Designing a minibinder against a clostridial ferritin-like protein

The target was a ferritin-like domain-containing protein from Clostridium, or possibly one domain of it: MKNRNINDLNTLLKGEYMAIDKYDHYIKGIVNEQVKGELQNIQKMHKKQAENISTKIQQLGGNPLNGSGITGFISDIASNIRNEKDAQSILKGAIEGEKMGLDATTQILNNITDEDSKNLINGIINENRNALSALGSITNNSNNIQ

The starting design was a 71-residue minibinder: SELLELIADALEKGDEESISDAAEYAFERGLTTFDDITSIMKETIEELGITDEDEYRKLIIVMIALFYILN

Folding the sequences together gives this model.
């Protein structure tokens, strides 16, 4: 029970590190300062989420995984495959990434038995929904201006 | 399928090269959407007979990595 929760939280934690790395990629590619600022805010959200998940794993007596290895894979590989700097393409990718993360986080929640961990993950889900809404708003405004 | 073999290799190795090979293959074939990645994950579970929790968690990480790379 405790080991299963720790393993699930570490899976979630790896997901957060990959998201942080992907936002580094988006931020490097974006020219529009308003869009960049929003992407930076969402990346900060993921960084705080990773910190909170790591603390929860430690409280359960587990070892939180670090961001080494996987953190560099996403941005480096993405840069080799995609060179897009277009704000609309980046925003579309961010929206789809947040949707994927939200789905994965929700599936992990279904396996969690520890109530404090459930509360943490529900908070993350709410924050991610807010981020998705913010991305939608920026995308709609960009379409109206462009 | 060749993509399935590349994913199996990524599951075994988990290194940058194996993940990059799978991502490049998927990108070249336009297999980038949520529905594409979800379908590939389902096919991988069935074809490789994944029933172990640790192997399933490893597959989740590989598929999320591919999705983030491609989007």
């Amino acid at each position: 029970m405790k080991n299963r929760n720790i393993n699930d939280l570490n899976t979630l934690l790896k997901g957060e590190y990959m998201a942080i790395d992907k936002y580094d990629h988006y931020i490097k590619g974006i020219v529009n300062e308003q869009v960049k600022g929003e992407l930076q805010n969402i990346q900060k959200m993921h960084k705080k989420q990773a910190e909170n998940i790591s603390t929860k794993i430690q409280q359960l007596g587990g070892n939180p995984l670090n961001g080494s290895g996987i953190t560099g894979f996403i941005s480096d590989i993405a840069s080799n495959i995609r060179n897009e700097k277009d704000a609309q393409s980046i925003l579309k990718g961010a929206i789809e990434g947040e949707k994927m993360g939200l789905d994965a986080t929700t599936q992990i929640l279904n396996n969690i038995t520890d109530e404090d961990s459930k509360n943490l993950i529900n908070g993350i889900i709410n924050e991610n929904r807010n981020a998705l809404s913010a991305l939608g708003s920026i995308t709609n405004n960009s379409n109206n201006i462009q | 399928s060749e993509l399935l073999e590349l994913i199996a290799d990524a599951l075994e190795k988990g290194d940058e090269e194996s993940i990059s090979d799978a991502a490049e293959y998927a990108f070249e074939r336009g297999l980038t959407t949520f529905d594409d990645i979800t379908s590939i994950m389902k096919e991988t579970i069935e074809e490789l007979g994944i029933t172990d929790e640790d192997e399933y968690r490893k597959l989740i990480i590989v598929m999320i990595a591919l999705f983030y790379i491609l989007n």

The site was largely helical. The binder's second helix lay against target Phe73, Ile77 and Ile81, its third against Met100, and its fourth ran from Asp8 past Met18 and Lys22 to Ile74 and Gly97. All structures and effects described here are predictions from a structural model, plausible but unverified. Each step mutated the working design, meaning the best binder so far.

The first step was I37K/Y68F/L70V, and of this variant and the starting design, the better predicted binder was by far the starting design. Binder Ile37 had touched target Met100, Tyr68 had rested against target Met18, Ala19, Lys22 and Gly97, and Leu70 had made a backbone hydrogen bond to target Arg82. The variant had no reliable pose. A charge beside the nonpolar methionine may have hurt, but no mutation could be singled out.

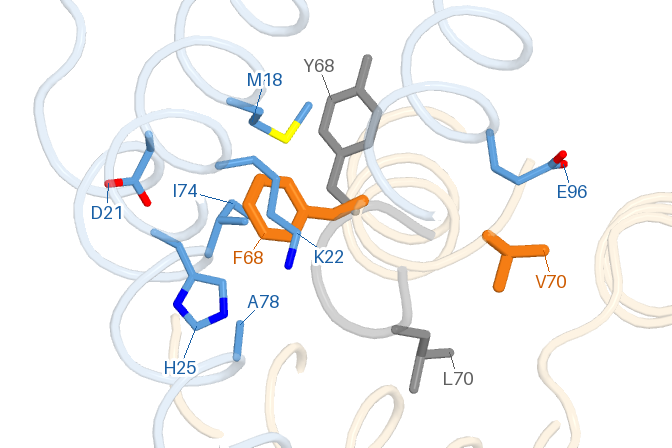
Y68F and L70V are overlaid on the earlier pose near target Met18, Lys22 and Ile74, with old side chains gray, new ones orange and target residues blue. In every panel, a dashed line is a polar contact in that particular model; only those that persist from model to model count as bonds in the text.

What A23L/L70V did was sharply reduce predicted binding. Binder Ala23 had only grazed target Ile77 and Ile81, so leucine may have lacked room. Again no dependable complex emerged, and the recurring L70V was equally suspect.

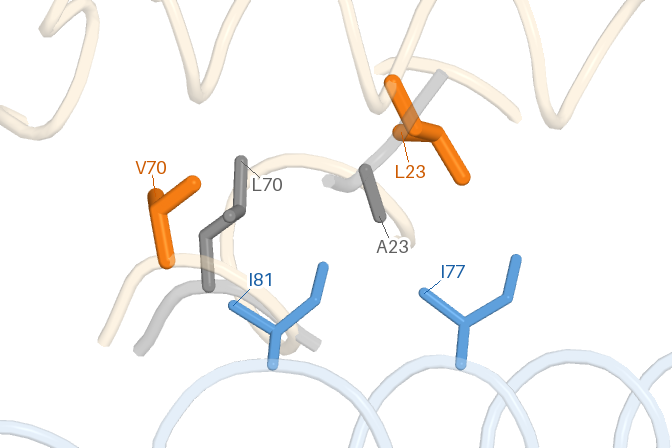
A23L and L70V are shown with target Ile77 and Ile81.

E16W/Y68R left the binder's modelled hold much looser. Binder Glu16 had lain on target Phe73 and Ile77, near the like charge of Asp76. Neither new residue could be placed with confidence, though arginine probably suited the largely nonpolar surroundings of binder Tyr68 poorly.

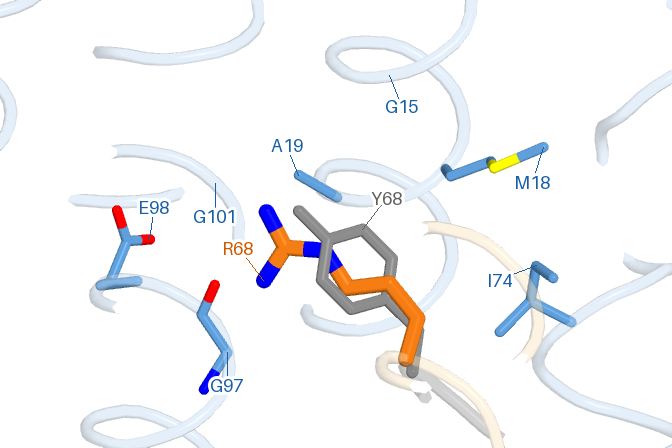
Y68R is shown with target Met18, Ala19, Ile74 and Gly97.

With E16F/N71Y, predicted binding deteriorated greatly. Binder Phe16 kept target Phe73 but exchanged Ile77 for Ile70, and binder Ile19 also left Ile77. At the binder's tip, the loosely engaged Asn71 became a tyrosine against target Gly93 and Glu96. The added aromatic surface apparently did not pay.

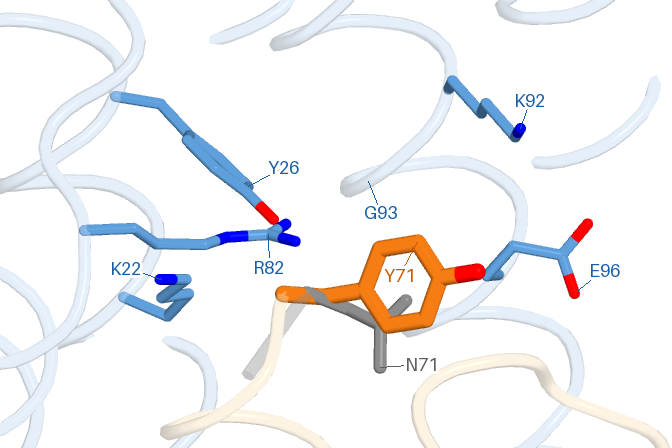
N71Y is shown with target Lys22, Tyr26, Gly93 and Glu96.

Applied to the working design, S20R/I69P strongly disfavored predicted binding. Binder Ser20 and Ile69 had both contacted target Ile77, and the variant found no trustworthy pose. Proline may have disrupted the fourth helix, or the long arginine may have crowded the interface.

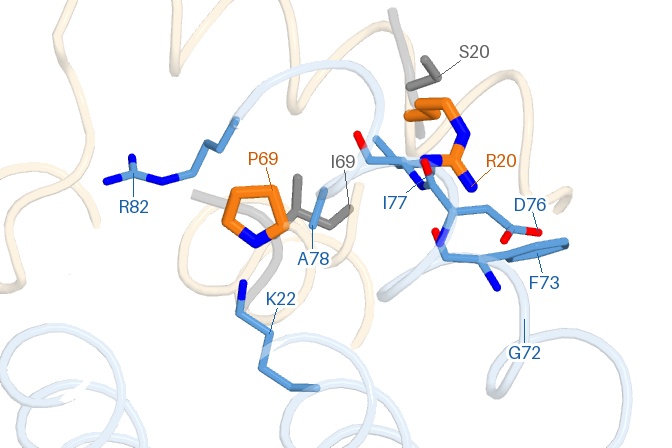
S20R and I69P are overlaid on the earlier pose near target Phe73, Ile77 and Arg82.

D15H/E16T rendered the binder less potent in the model. His15 lost the faint contact Asp15 had made with target Phe73, while Thr16 kept Phe73 but, along with binder Ile19, lost Ile77. Both mutations removed a negative charge near the start of a helix, where acids are often stabilizing, which may have mattered.

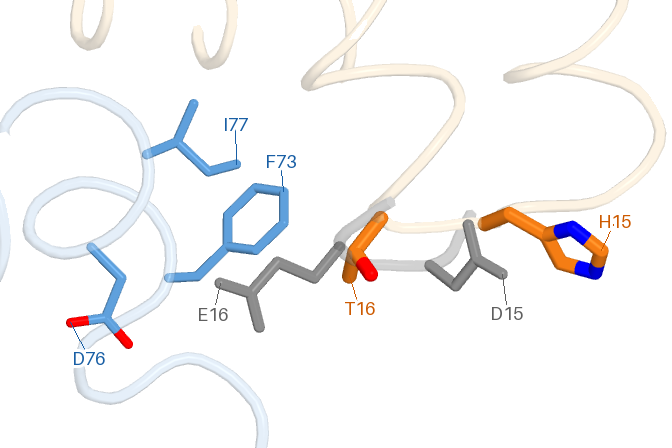
D15H and E16T are shown with target Phe73, Asp76 and Ile77.

Between the A23V/A65L variant and the working design, the prediction heavily favored the working design. Both alanines had only brushed the target, Ala65 at target Met18 and Ile74. No credible pose remained, suggesting that at least one position had little room for a branched side chain.

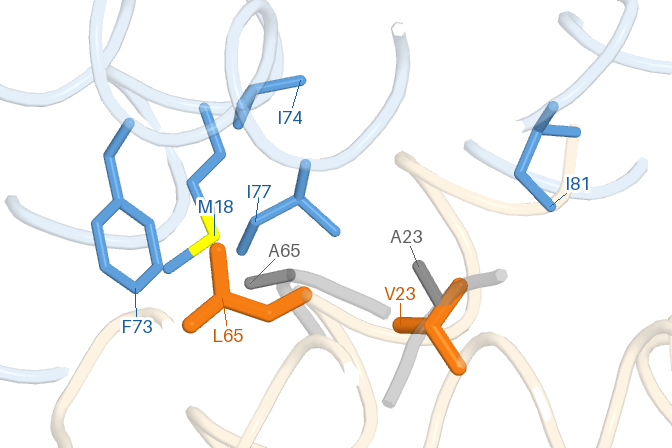
A23V and A65L are shown with target Met18, Ile74, Ile77 and Ile81.

What E16D/M41Q did was boost predicted binding, and this variant became the working design. Binder Met41 had made no lasting contact, whereas the amide of Gln41 hydrogen-bonded to target Gln107. The shorter Asp16 kept its charge and its contact with target Phe73, without lying close to Asp76, although it and binder Ile19 lost Ile77. Binder Phe34 also gained a backbone hydrogen bond to target Glu96. New polar bonds or reduced repulsion could explain the gain.

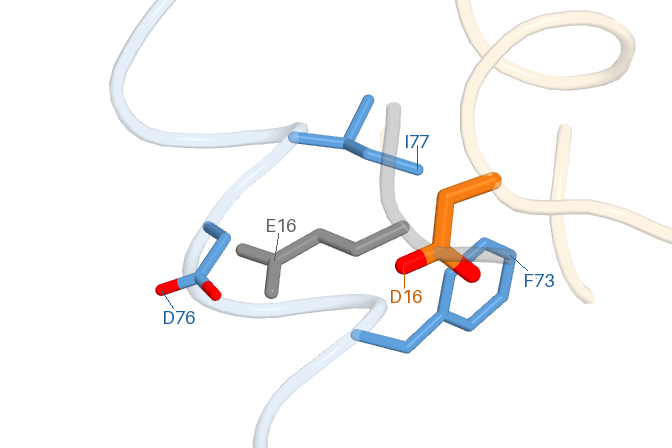
E16D is shown with target Phe73, Asp76 and Ile77.

Q41D/R57M left the expected grip far looser. Asp41 lost the hydrogen bond to target Gln107. Arg57 had formed a salt bridge with target Asp8, but Met57 lay against target Ala104 and Ile108 instead, and binder Asp54 now sat near Asp8. Attraction at that acid seemed to have given way to repulsion.

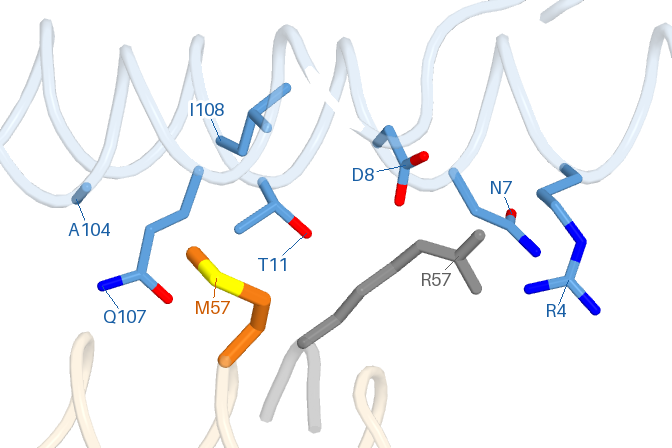
R57M is shown with target Asp8, Ala104 and Ile108.

For F27N/F67Y, computed binding deteriorated steeply. Phe27 had covered target Ile81 and Arg82, while the smaller Asn27 reached only Ile81. Tyr67 kept the old ring's packing and added hydrogen bonds to target Gly93 and Glu96, but binder Phe34 and Gln41 lost theirs to the target. The new bonds may have come at the expense of existing ones.

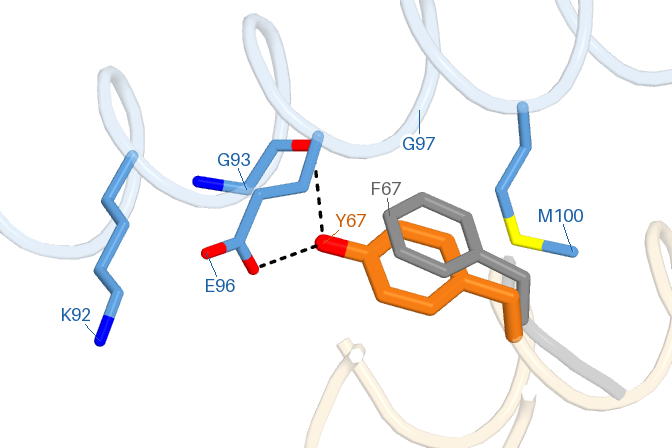
F67Y is shown with target Gly93, Glu96, Gly97 and Met100.

Introduced into the working design, D54L/Y68S was predicted to disfavor binding severely. Asp54 had scarcely met target Asn7, and Leu54 found no stable partner. Ser68 only skimmed target Met18 and Lys22, where tyrosine had packed, so loss of the ring was the likelier cause.

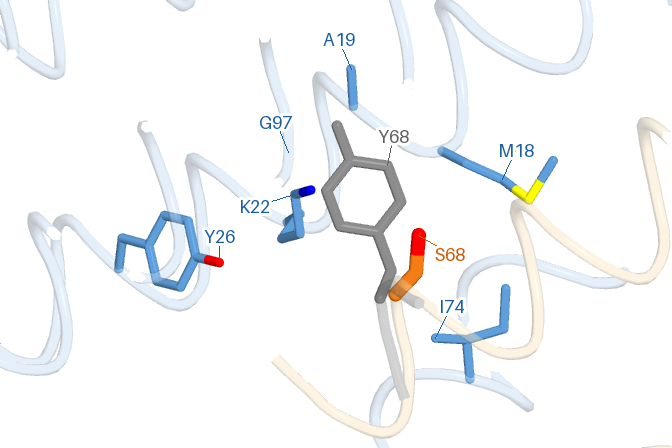
Y68S is shown with target Met18, Ala19 and Lys22.

F34Y/Y56K/Y68F rendered the binder more potent in the model, and all three mutations were carried forward. Tyr34 kept the packing on target Lys99, Met100 and Asp103 and added a hydrogen bond to Asp103, a natural partner for a hydroxyl. Phe68 retained target Met18, Ala19 and Lys22, suggesting that the hydroxyl here was dispensable. Lys56 gave up the contacts of Tyr56 with target Gln107, and binder Gln41 lost its bond there too. Binder Glu53 traded a salt bridge with target Arg4 for a hydrogen bond to Asn111. The credit could not be divided among the mutations.

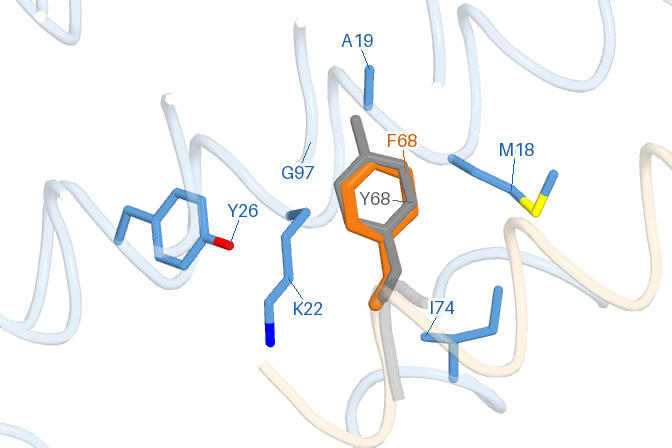
Y68F is shown with target Met18, Ala19, Lys22 and Gly97.

Of the Y34V/A65H/N71D variant and the working design, the better predicted binder was the working design, by a wide margin. His65 pressed against target Met18 and Ile74, and Asp71 gained a hydrogen bond to target Tyr26 and a salt bridge with Lys85. However, Val34 touched only target Glu96, and binder Ile61 lost Met18. These losses perhaps outweighed the additions.

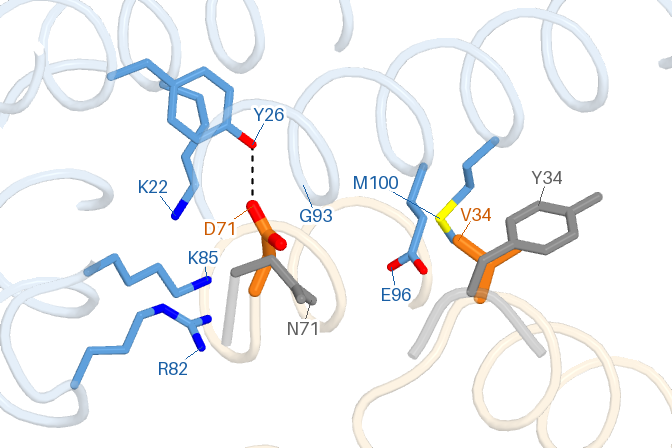
Y34V and N71D are shown with target Tyr26, Lys85, Glu96 and Met100.

What R57K/I69D did, basically, was leave predicted binding as it was, so the working design stayed. Lys57 preserved the salt bridge to target Asp8, suggesting that either positive side chain could serve. Asp69 replaced nonpolar packing on target Ile74 and Ile77 with hydrogen bonds to Ser75 and the Ile77 backbone, possibly an even trade.

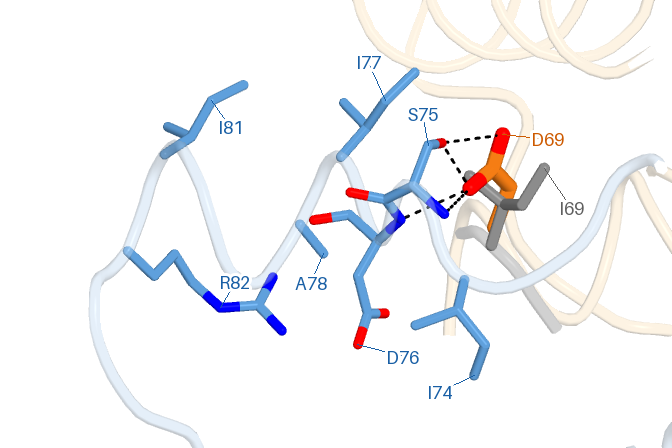
I69D is shown with target Ile74, Ser75 and Ile77.

M63A/L70A left the computed hold looser. Binder Met63 had made only glancing contact with target Met100, and Leu70 with target Arg82 and Lys85, and the alanines were similarly marginal. Binder Ile61 lost target Met18, but the direct contacts did not explain the decline.

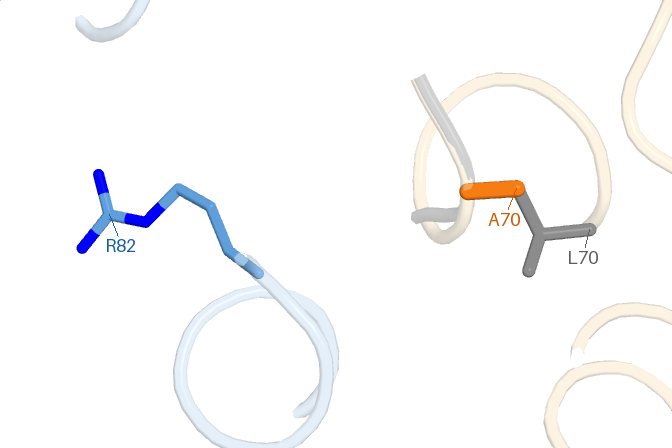
L70A is shown with target Arg82.

With T33H/I61R/F68W, modelled binding deteriorated sharply. His33 lost the light contacts of Thr33. Ile61 had spanned target Thr11, Lys14 and Met18, whereas Arg61 kept only Thr11, perhaps repelled by the lysine. The bulkier Trp68 left target Ala19 and spread to Asp21, Ile74 and Ser75, possibly because it outgrew the space phenylalanine had filled.

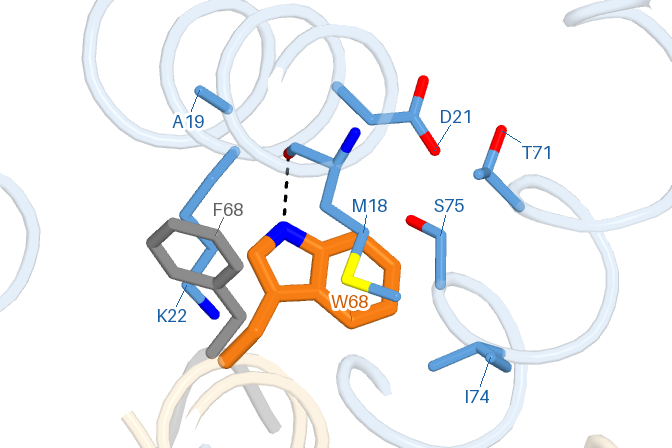
F68W is shown with target Met18, Ala19, Asp21, Lys22 and Ile74.

Applied to the working design, D16E/I37M favored predicted binding and was kept. The restored Glu16 reached target Ile77 again, despite nearby Asp76, and so did binder Ile19. Met37 lay against target Met100 as isoleucine had, and binder Gln41 regained its bond to target Gln107. Glutamate's reach or methionine's flexibility may have helped, but neither was tried alone.

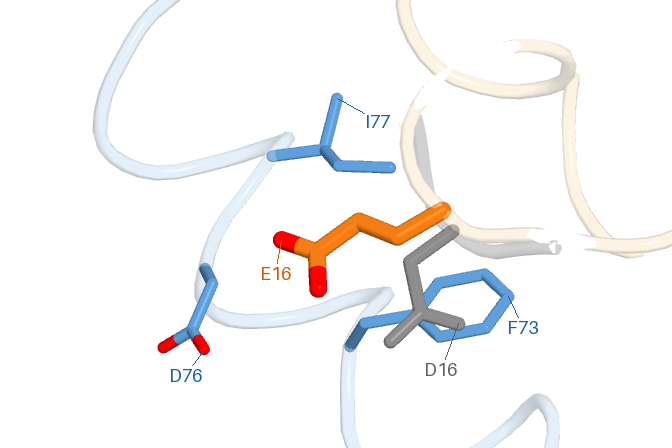
D16E is shown with target Phe73, Asp76 and Ile77.

This design, F34Y/I37M/M41Q/Y56K/Y68F, was the best overall, with a confidently modelled interface and far better predicted binding than the start: SELLELIADALEKGDEESISDAAEYAFERGLTTYDDMTSIQKETIEELGITDEDEKRKLIIVMIALFFILN

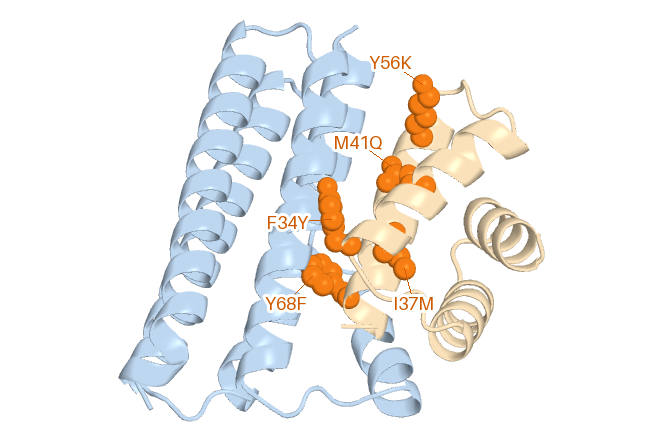
The final complex is shown with the target pale blue, the binder pale orange and side chains that differ from the start as orange spheres.

The predictions favored a nonpolar center: binder Ile61, Ile64 and Phe68 on target Met18, binder Met37 and Phe67 on target Met100, and binder Ile19 and Phe27 along target Phe73, Ile77 and Ile81. Around it they favored matched polar groups on the binder, with Tyr34 meeting target Asp103, Gln41 meeting target Gln107, and a positive charge at 57 meeting target Asp8. Binder position 16 did best with an acid, and 68 with phenylalanine or tyrosine.

The predictions disfavored designs that enlarged binder Ala23 or Ala65, removed a ring at 27, 34 or 68, shortened Leu70, placed a positive charge at 37 or 61, or put proline in the fourth helix. Because every step combined mutations, these preferences at single positions remained inferences.